# Mutational analysis of a nanobody against a plasmid-related protein

The target was a plasmid-related protein from Pseudomonadota.

Target sequence: MTTEEQLLERYGPLLSLTDLSELLKRSPDGLRISLQSQSEFAVKWNAAKRKVGRRVYFRATDVAGLIDEA

Starting nanobody, numbered sequentially: QVQLVESGGGMVQPGGSLRLSCAASGFTFSDYLMSWVRRAPGKGPEWVSTILDGNDDIYYADSVKGRFTISRDNAKNTLYLQMNSLKPEDTALYYCARGNDESASYGEYEYWGQGTQVTVSS

A model of the two together, with the target as the first chain:
């Protein structure tokens, strides 16, 4: 099973910040702080981000690509 | 106060079409992603499609790609699913579901309707 297929099965097409924190084994607050930085991590992972109203989500297909290239 | 009411189901023959609607009320519809989820007899829920706050970011399960089209009309607070080239395996109770504040996972959705039955049989 590809990374994308595994993420789609577990989370669907989108991951919340909480979902992503679980996947990356980080605290939600720690991840939020990391995403606010100017780091290479933040630049890459914010490109996967989508906003709906006040909520943020991450595209599973983009998350799968980032995991596979790391 | 959150309400989701699905309609448009029915019986059709293989190859037929149906258009499902979901009327939403009790929340700011345009602020939420929306999904269609179906439950076939004797099976657990299966994610069908998700649409974000407009008609630009749309996702489909592989089993329905090319046959189903999700859309929304934010002015009418209504979600749609156009189902074409229907197959017997599409037979299920179809639910409209709202993404919750904490998770995008469709299995954790807090609000969904009573469902509308789609039956595809010769």
């Amino acid at each position: 099973m590809t990374t994308e297929e595994q993420l789609l099965e577990r989370y669907g097409p989108l991951l919340s910040l909480t979902d992503l924190s679980e996947l990356l084994k980080r605290s939600p607050d720690g991840l939020r702080i990391s995403l606010q930085s100017q780091s290479e991590f933040a630049v890459k992972w914010n490109a996967a981000k989508r906003k709906v109203g006040r909520r943020v989500y991450f595209r599973a297909t983009d998350v799968a690509g980032l995991i596979d290239e790391a | 106060q959150v309400q989701l009411v699905e309609s448009g189901g029915g019986m059709v023959q293989p190859g037929g079409s149906l258009r499902l609607s979901c009327a939403a009320s009790g929340f700011t519809f345009s602020d939420y992603l929306m999904s269609w989820v179906r439950r076939a007899p004797g099976k657990g829920p299966e994610w069908v499609s998700t649409i974000l706050d407009g008609n630009d970011d749309i996702y489909y399960a592989d089993s329905v790609k090319g046959r189903f089209t999700i859309s929304r009309d934010n002015a009418k607070n209504t979600l749609y699913l156009q189902m074409n080239s229907l197959k017997p395996e599409d037979t299920a109770l179809y639910y409209c579901a709202r993404g919750n504040d904490e998770s995008a996972s469709y299995g954790e959705y807090e609000y969904w309707g009573q469902g509308t039955q789609v039956t595809v049989s010769s």

All structures and effects on binding were predicted computationally rather than measured.

(1) The first mutant carried Asp53Trp in CDR2, where the aspartate lay against target Val52. Here the mutation sharply lowered predicted binding relative to the starting design, which remained the incumbent. No reliable pose emerged, so poor accommodation of the bulky indole was only a conjecture.

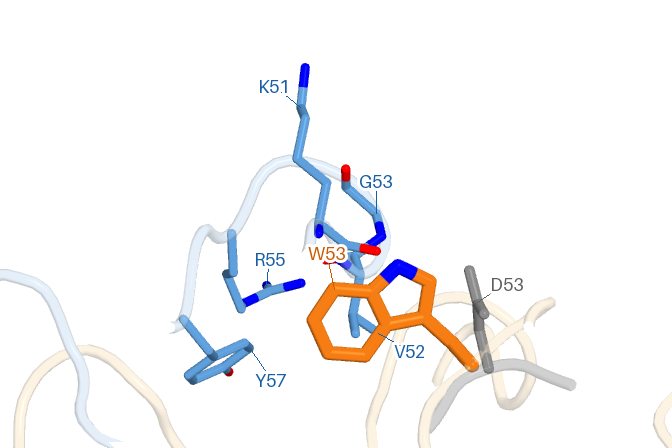
Asp53Trp is overlaid on the earlier pose, with the old side chain gray, the new one orange and target residues, including Val52 and Gly53, blue. Each close-up shows one of several predicted models, with close polar atoms joined by dashes; the discussion ignores those that don't recur across predictions.

(2) Asp53Glu lengthened the same side chain, while Ala104Lys replaced a CDR3 alanine nestled against target Leu14, Leu15 and Tyr57. The pair was predicted to strongly disfavor complex formation. The nanobody could not be placed with confidence. Lysine plausibly suited that hydrophobic patch poorly, but neither mutation was tested alone.

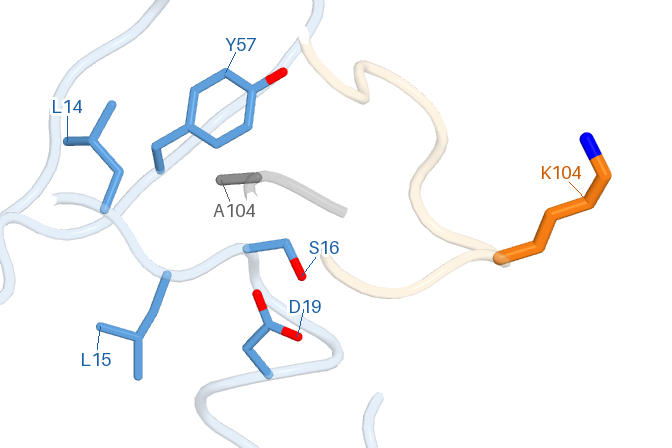
Ala104Lys is overlaid on the earlier pose near target Leu14, Leu15 and Tyr57.

(3) Asp53Asn removed the charge beside target Val52, and Ser103Thr altered a CDR3 serine that grazed target Ser16 and Asp19. Our model estimated that together they diminished binding. The pose was again uncertain, leaving no contacts to explain the loss.

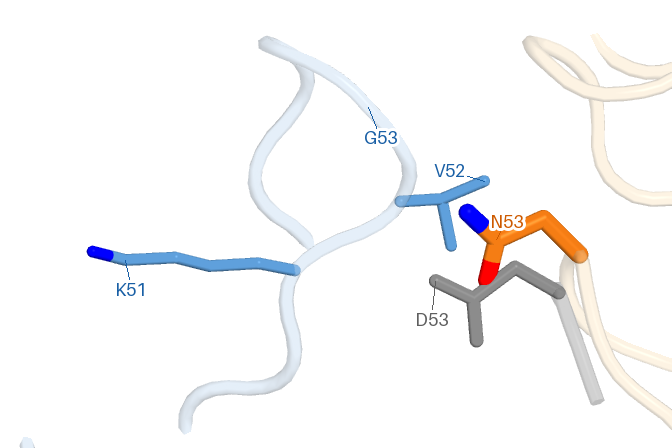
Asp53Asn is shown with target Lys51, Val52 and Gly53.

(4) Asp31Arg reversed the charge of a CDR1 residue that made a backbone hydrogen bond to target Arg55. Here the mutation lowered predicted binding. No dependable pose was obtained, although repulsion between the two arginines was a reasonable suspicion.

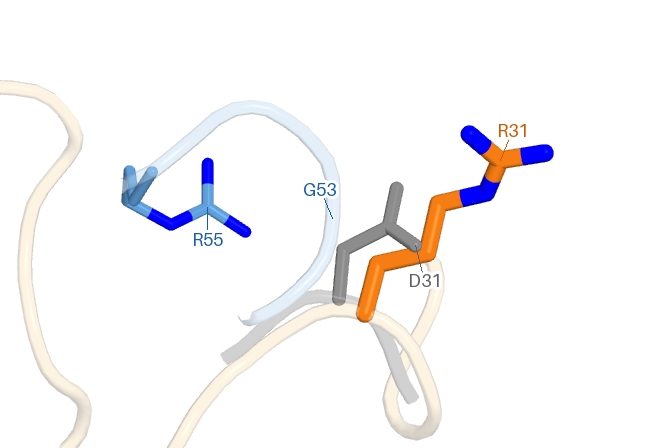
Asp31Arg is shown with target Gly53 and Arg55.

(5) Gly107Arg added a side chain at a CDR3 position without persistent target contact. In the model it likely favored complex formation, and this mutant became the incumbent. The arginine hydrogen-bonded to the backbone of target Glu9, suggesting that its reach gave the loop an extra anchor.

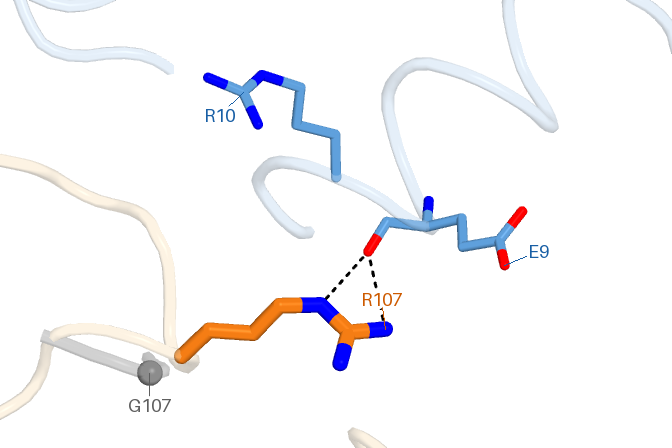
Gly107Arg is shown with target Glu9 and Arg10.

(6) Ser105Ala removed a CDR3 hydroxyl from a residue that only brushed target Arg10, Tyr11 and Asp19. Our model estimated that it boosted binding, and it was retained. The alanine settled against target Tyr11, although nanobody Leu52 lost contact with target Leu14. A small nonpolar group probably suited the aromatic ring better than a hydroxyl that was costly to desolvate.

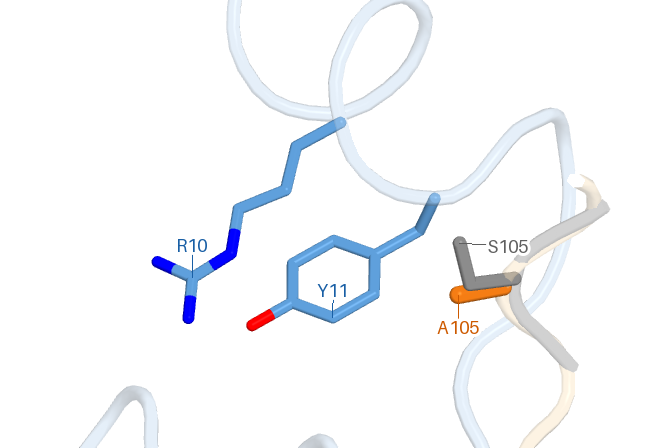
Ser105Ala is shown with target Arg10 and Tyr11.

(7) Ser103Thr was next made alone, in an incumbent whose serine now hydrogen-bonded to target Asp19. Here it raised predicted binding and was carried forward. Threonine kept the same bond, so the contacts did not explain the gain; its branching may have steadied the loop. This cast suspicion on Asp53Asn in mutant 3, although the backgrounds differed.

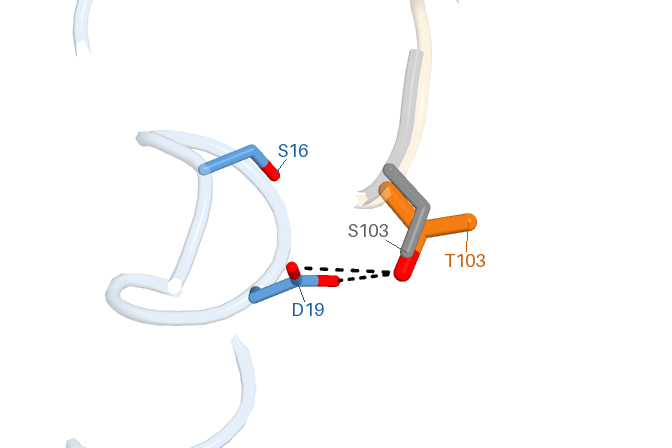
Ser103Thr is shown with target Ser16 and Asp19.

(8) Thr103Tyr and Tyr106Ile were combined in CDR3. The threonine had bonded to target Asp19, while the tyrosine had lain against target Tyr11 and Gly12 and hydrogen-bonded to the backbones of Glu9 and Tyr11. The pair was predicted to greatly disfavor complex formation. Tyr103 touched target Thr18 and Asp19 but bonded to Glu22 instead. Ile106 kept only the main-chain bond to target Tyr11, and nanobody Arg107 lost its bond to target Glu9. New packing elsewhere apparently failed to offset these losses, for which neither mutation could be singled out.

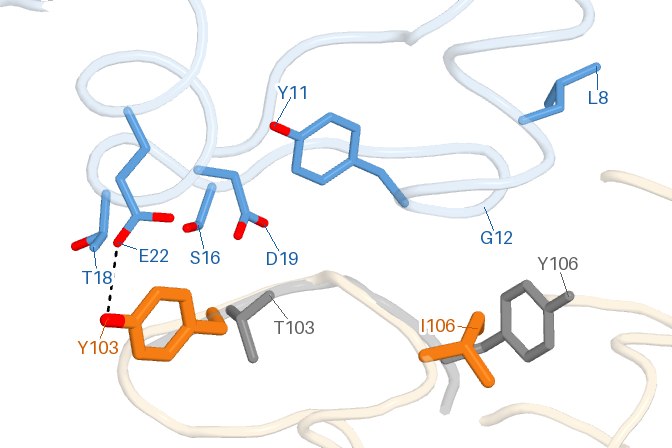
Thr103Tyr and Tyr106Ile are shown with target Tyr11, Gly12, Thr18, Asp19 and Glu22.

(9) Asp31Glu lengthened the acidic residue that made a backbone hydrogen bond to target Arg55. Our model estimated that binding was essentially unchanged, and the incumbent stayed. The bond persisted. Taken with Asp31Arg, this suggested that charge mattered more here than exact length.

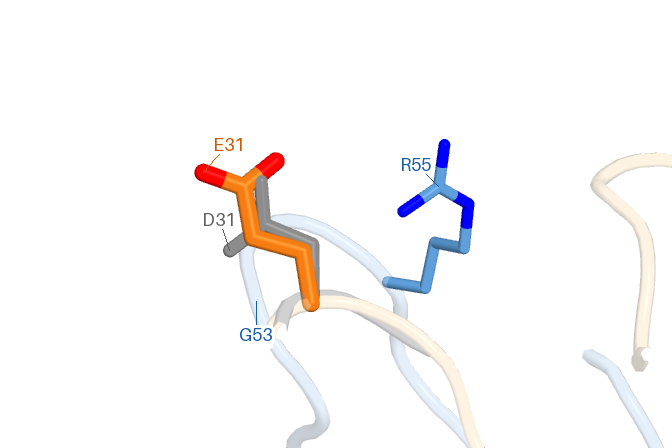
Asp31Glu is shown with target Gly53 and Arg55.

(10) Thr103Asp put a carboxylate in place of the hydrogen-bond partner of target Asp19. Here the mutation lowered predicted binding steeply. The aspartate instead made a backbone bond to target Thr18, while nanobody Tyr32 and Glu102 lost their bonds to target Arg55 and Ser16, and nanobody Thr50 left target Pro13. Repulsion from Asp19 may have displaced the loop and its surroundings.

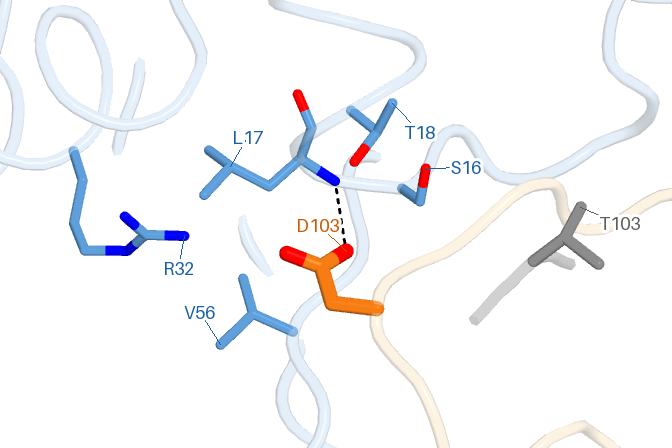
Thr103Asp is shown near target Ser16, Leu17 and Thr18, with the old nanobody overlaid on the new pose.

(11) Leu33Val shortened a CDR1 side chain resting on target Tyr57. In the model it likely disfavored complex formation. Valine kept that contact and added target Leu14 and Val52, while nanobody Tyr59 exchanged packing against target Leu14 for a hydrogen bond to target Arg59. These contacts did not readily explain the decline.

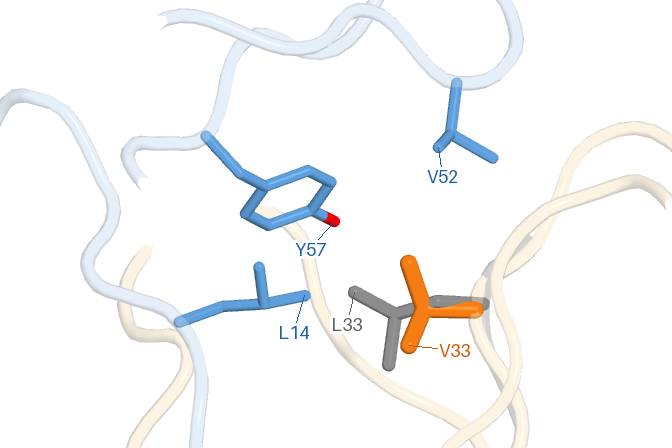
Leu33Val is shown with target Leu14, Val52 and Tyr57.

(12) Asp101Trp replaced the CDR3 aspartate that formed a salt bridge with target Arg55. Our model estimated that it greatly diminished binding. Tryptophan lay against the arginine, but nanobody Asp31 lost its bond to that residue, and nanobody Tyr106 lost its bonds to target Glu9 and Tyr11. Aromatic packing seemed a poor substitute for the charge pair.

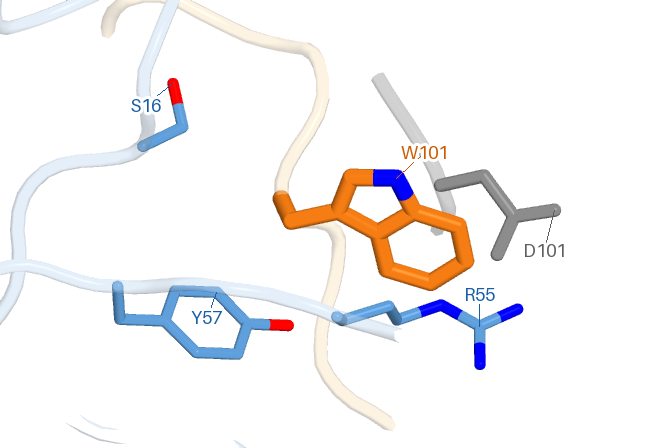
Asp101Trp is shown near target Ser16, Arg55 and Tyr57, with the old nanobody overlaid on the new pose.

(13) Ala105Arg introduced a long, cationic side chain where alanine met target Tyr11. Here the mutation lowered predicted binding. Arginine still touched that ring and formed a salt bridge with target Glu22, but it sat close to target Arg10, and nanobody Tyr106 lost its hold on target Glu9 and Tyr11. Repulsion and crowding probably outweighed the new bridge.

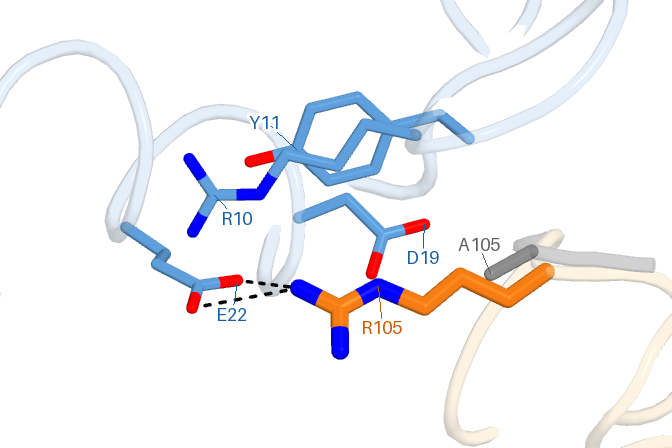
Ala105Arg is shown with target Arg10, Tyr11, Asp19 and Glu22.

(14) Thr50Met enlarged a CDR2 residue abutting target Pro13. It was predicted to strongly disfavor complex formation. Methionine reached both target Pro13 and Leu14, but the main-chain bond between nanobody Tyr106 and target Tyr11 disappeared. The extra bulk may have altered how CDR3 was seated.

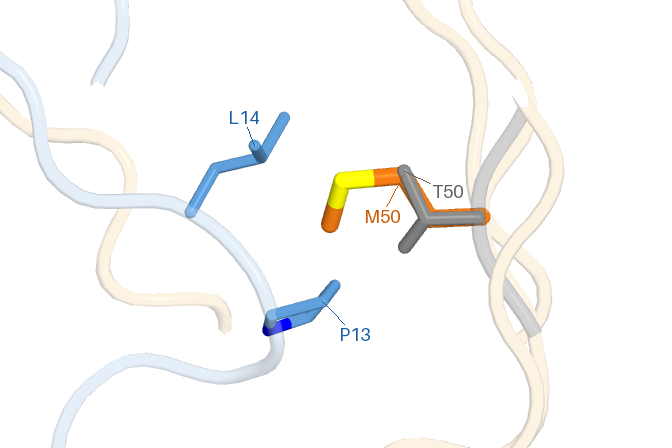
Thr50Met is shown with target Pro13 and Leu14.

(15) Tyr106Trp changed the residue contacting target Glu9, Tyr11 and Gly12, and Tyr109Phe changed a CDR3 residue without lasting target contact. Our model estimated that the pair boosted binding, and both entered the incumbent. Trp106 retained only the main-chain bond to target Tyr11, Phe109 remained unengaged, and nanobody Leu52 regained target Leu14. The contacts did not clearly account for the gain, and neither mutation could be credited alone.

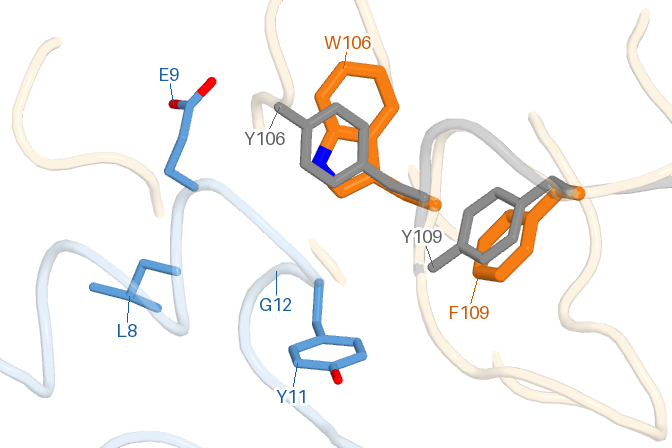
Tyr106Trp and Tyr109Phe are shown with target Leu8, Glu9, Tyr11 and Gly12.

(16) Asp31Glu was repeated in this background, where the aspartate touched target Gly53 besides bonding to Arg55. Here it kept predicted binding roughly steady and was not adopted. Glutamate preserved both contacts, again suggesting tolerance of either acid.

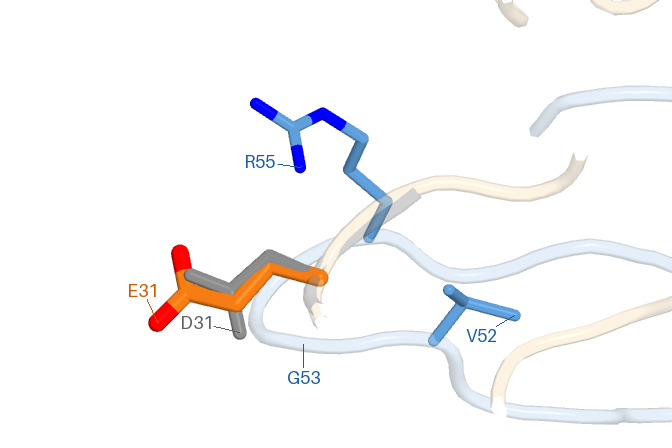
Asp31Glu is shown with target Val52, Gly53 and Arg55.

(17) Ala105Ser restored the original serine where alanine rested on target Tyr11. The reversion was predicted to heavily disfavor complex formation. Serine only skimmed target Arg10, Tyr11 and Asp19, and nanobody Trp106 lost its main-chain bond to Tyr11. This agreed with mutant 6 and suggested that alanine also helped to position the neighboring backbone.

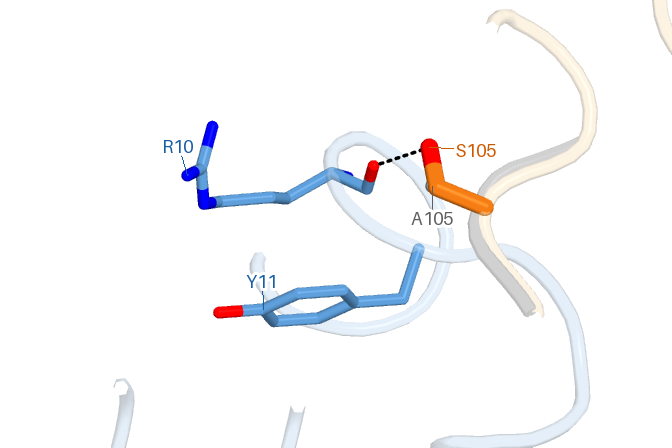
Ala105Ser is shown with target Arg10 and Tyr11.

The best design was mutant 15, which carried Ser103Thr, Ser105Ala, Tyr106Trp, Gly107Arg and Tyr109Phe. Its predicted binding far exceeded that of the starting nanobody, and its interface was modelled with confidence.

Final sequence: QVQLVESGGGMVQPGGSLRLSCAASGFTFSDYLMSWVRRAPGKGPEWVSTILDGNDDIYYADSVKGRFTISRDNAKNTLYLQMNSLKPEDTALYYCARGNDETAAWREFEYWGQGTQVTVSS

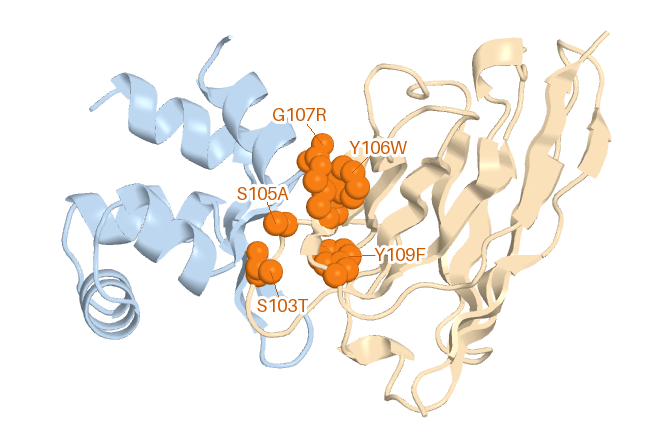
The final complex is shown with the target pale blue, the nanobody pale orange and side chains differing from the start as orange spheres.

Overall, the predictions favored a binder that covered the target's hydrophobic surface and paired with the surrounding charges. Nanobody Leu33, Trp47, Thr50, Leu52, Tyr59 and Ala104 together covered target Pro13, Leu14, Leu15, Val52 and Tyr57, while nanobody Asp57 and Asp101 formed salt bridges with target Arg50 and Arg55. Target Arg55 also engaged nanobody Tyr32 and position 31, where either acid served.

In CDR3, the predictions favored threonine at 103 to bond with target Asp19, alanine at 105 against target Tyr11, and arginine at 107, which ultimately formed both a hydrogen bond and a salt bridge with target Glu9. Tryptophan at 106 was supported only alongside Phe109, and several poorer mutants lost the main-chain bond from position 106 to target Tyr11. The predictions argued against like charges near target Arg10, Asp19 or Arg55, against the bulkier residues tried at nanobody positions 50, 53 and 101, and against shortening Leu33. Added contacts often failed to help when established hydrogen bonds were lost.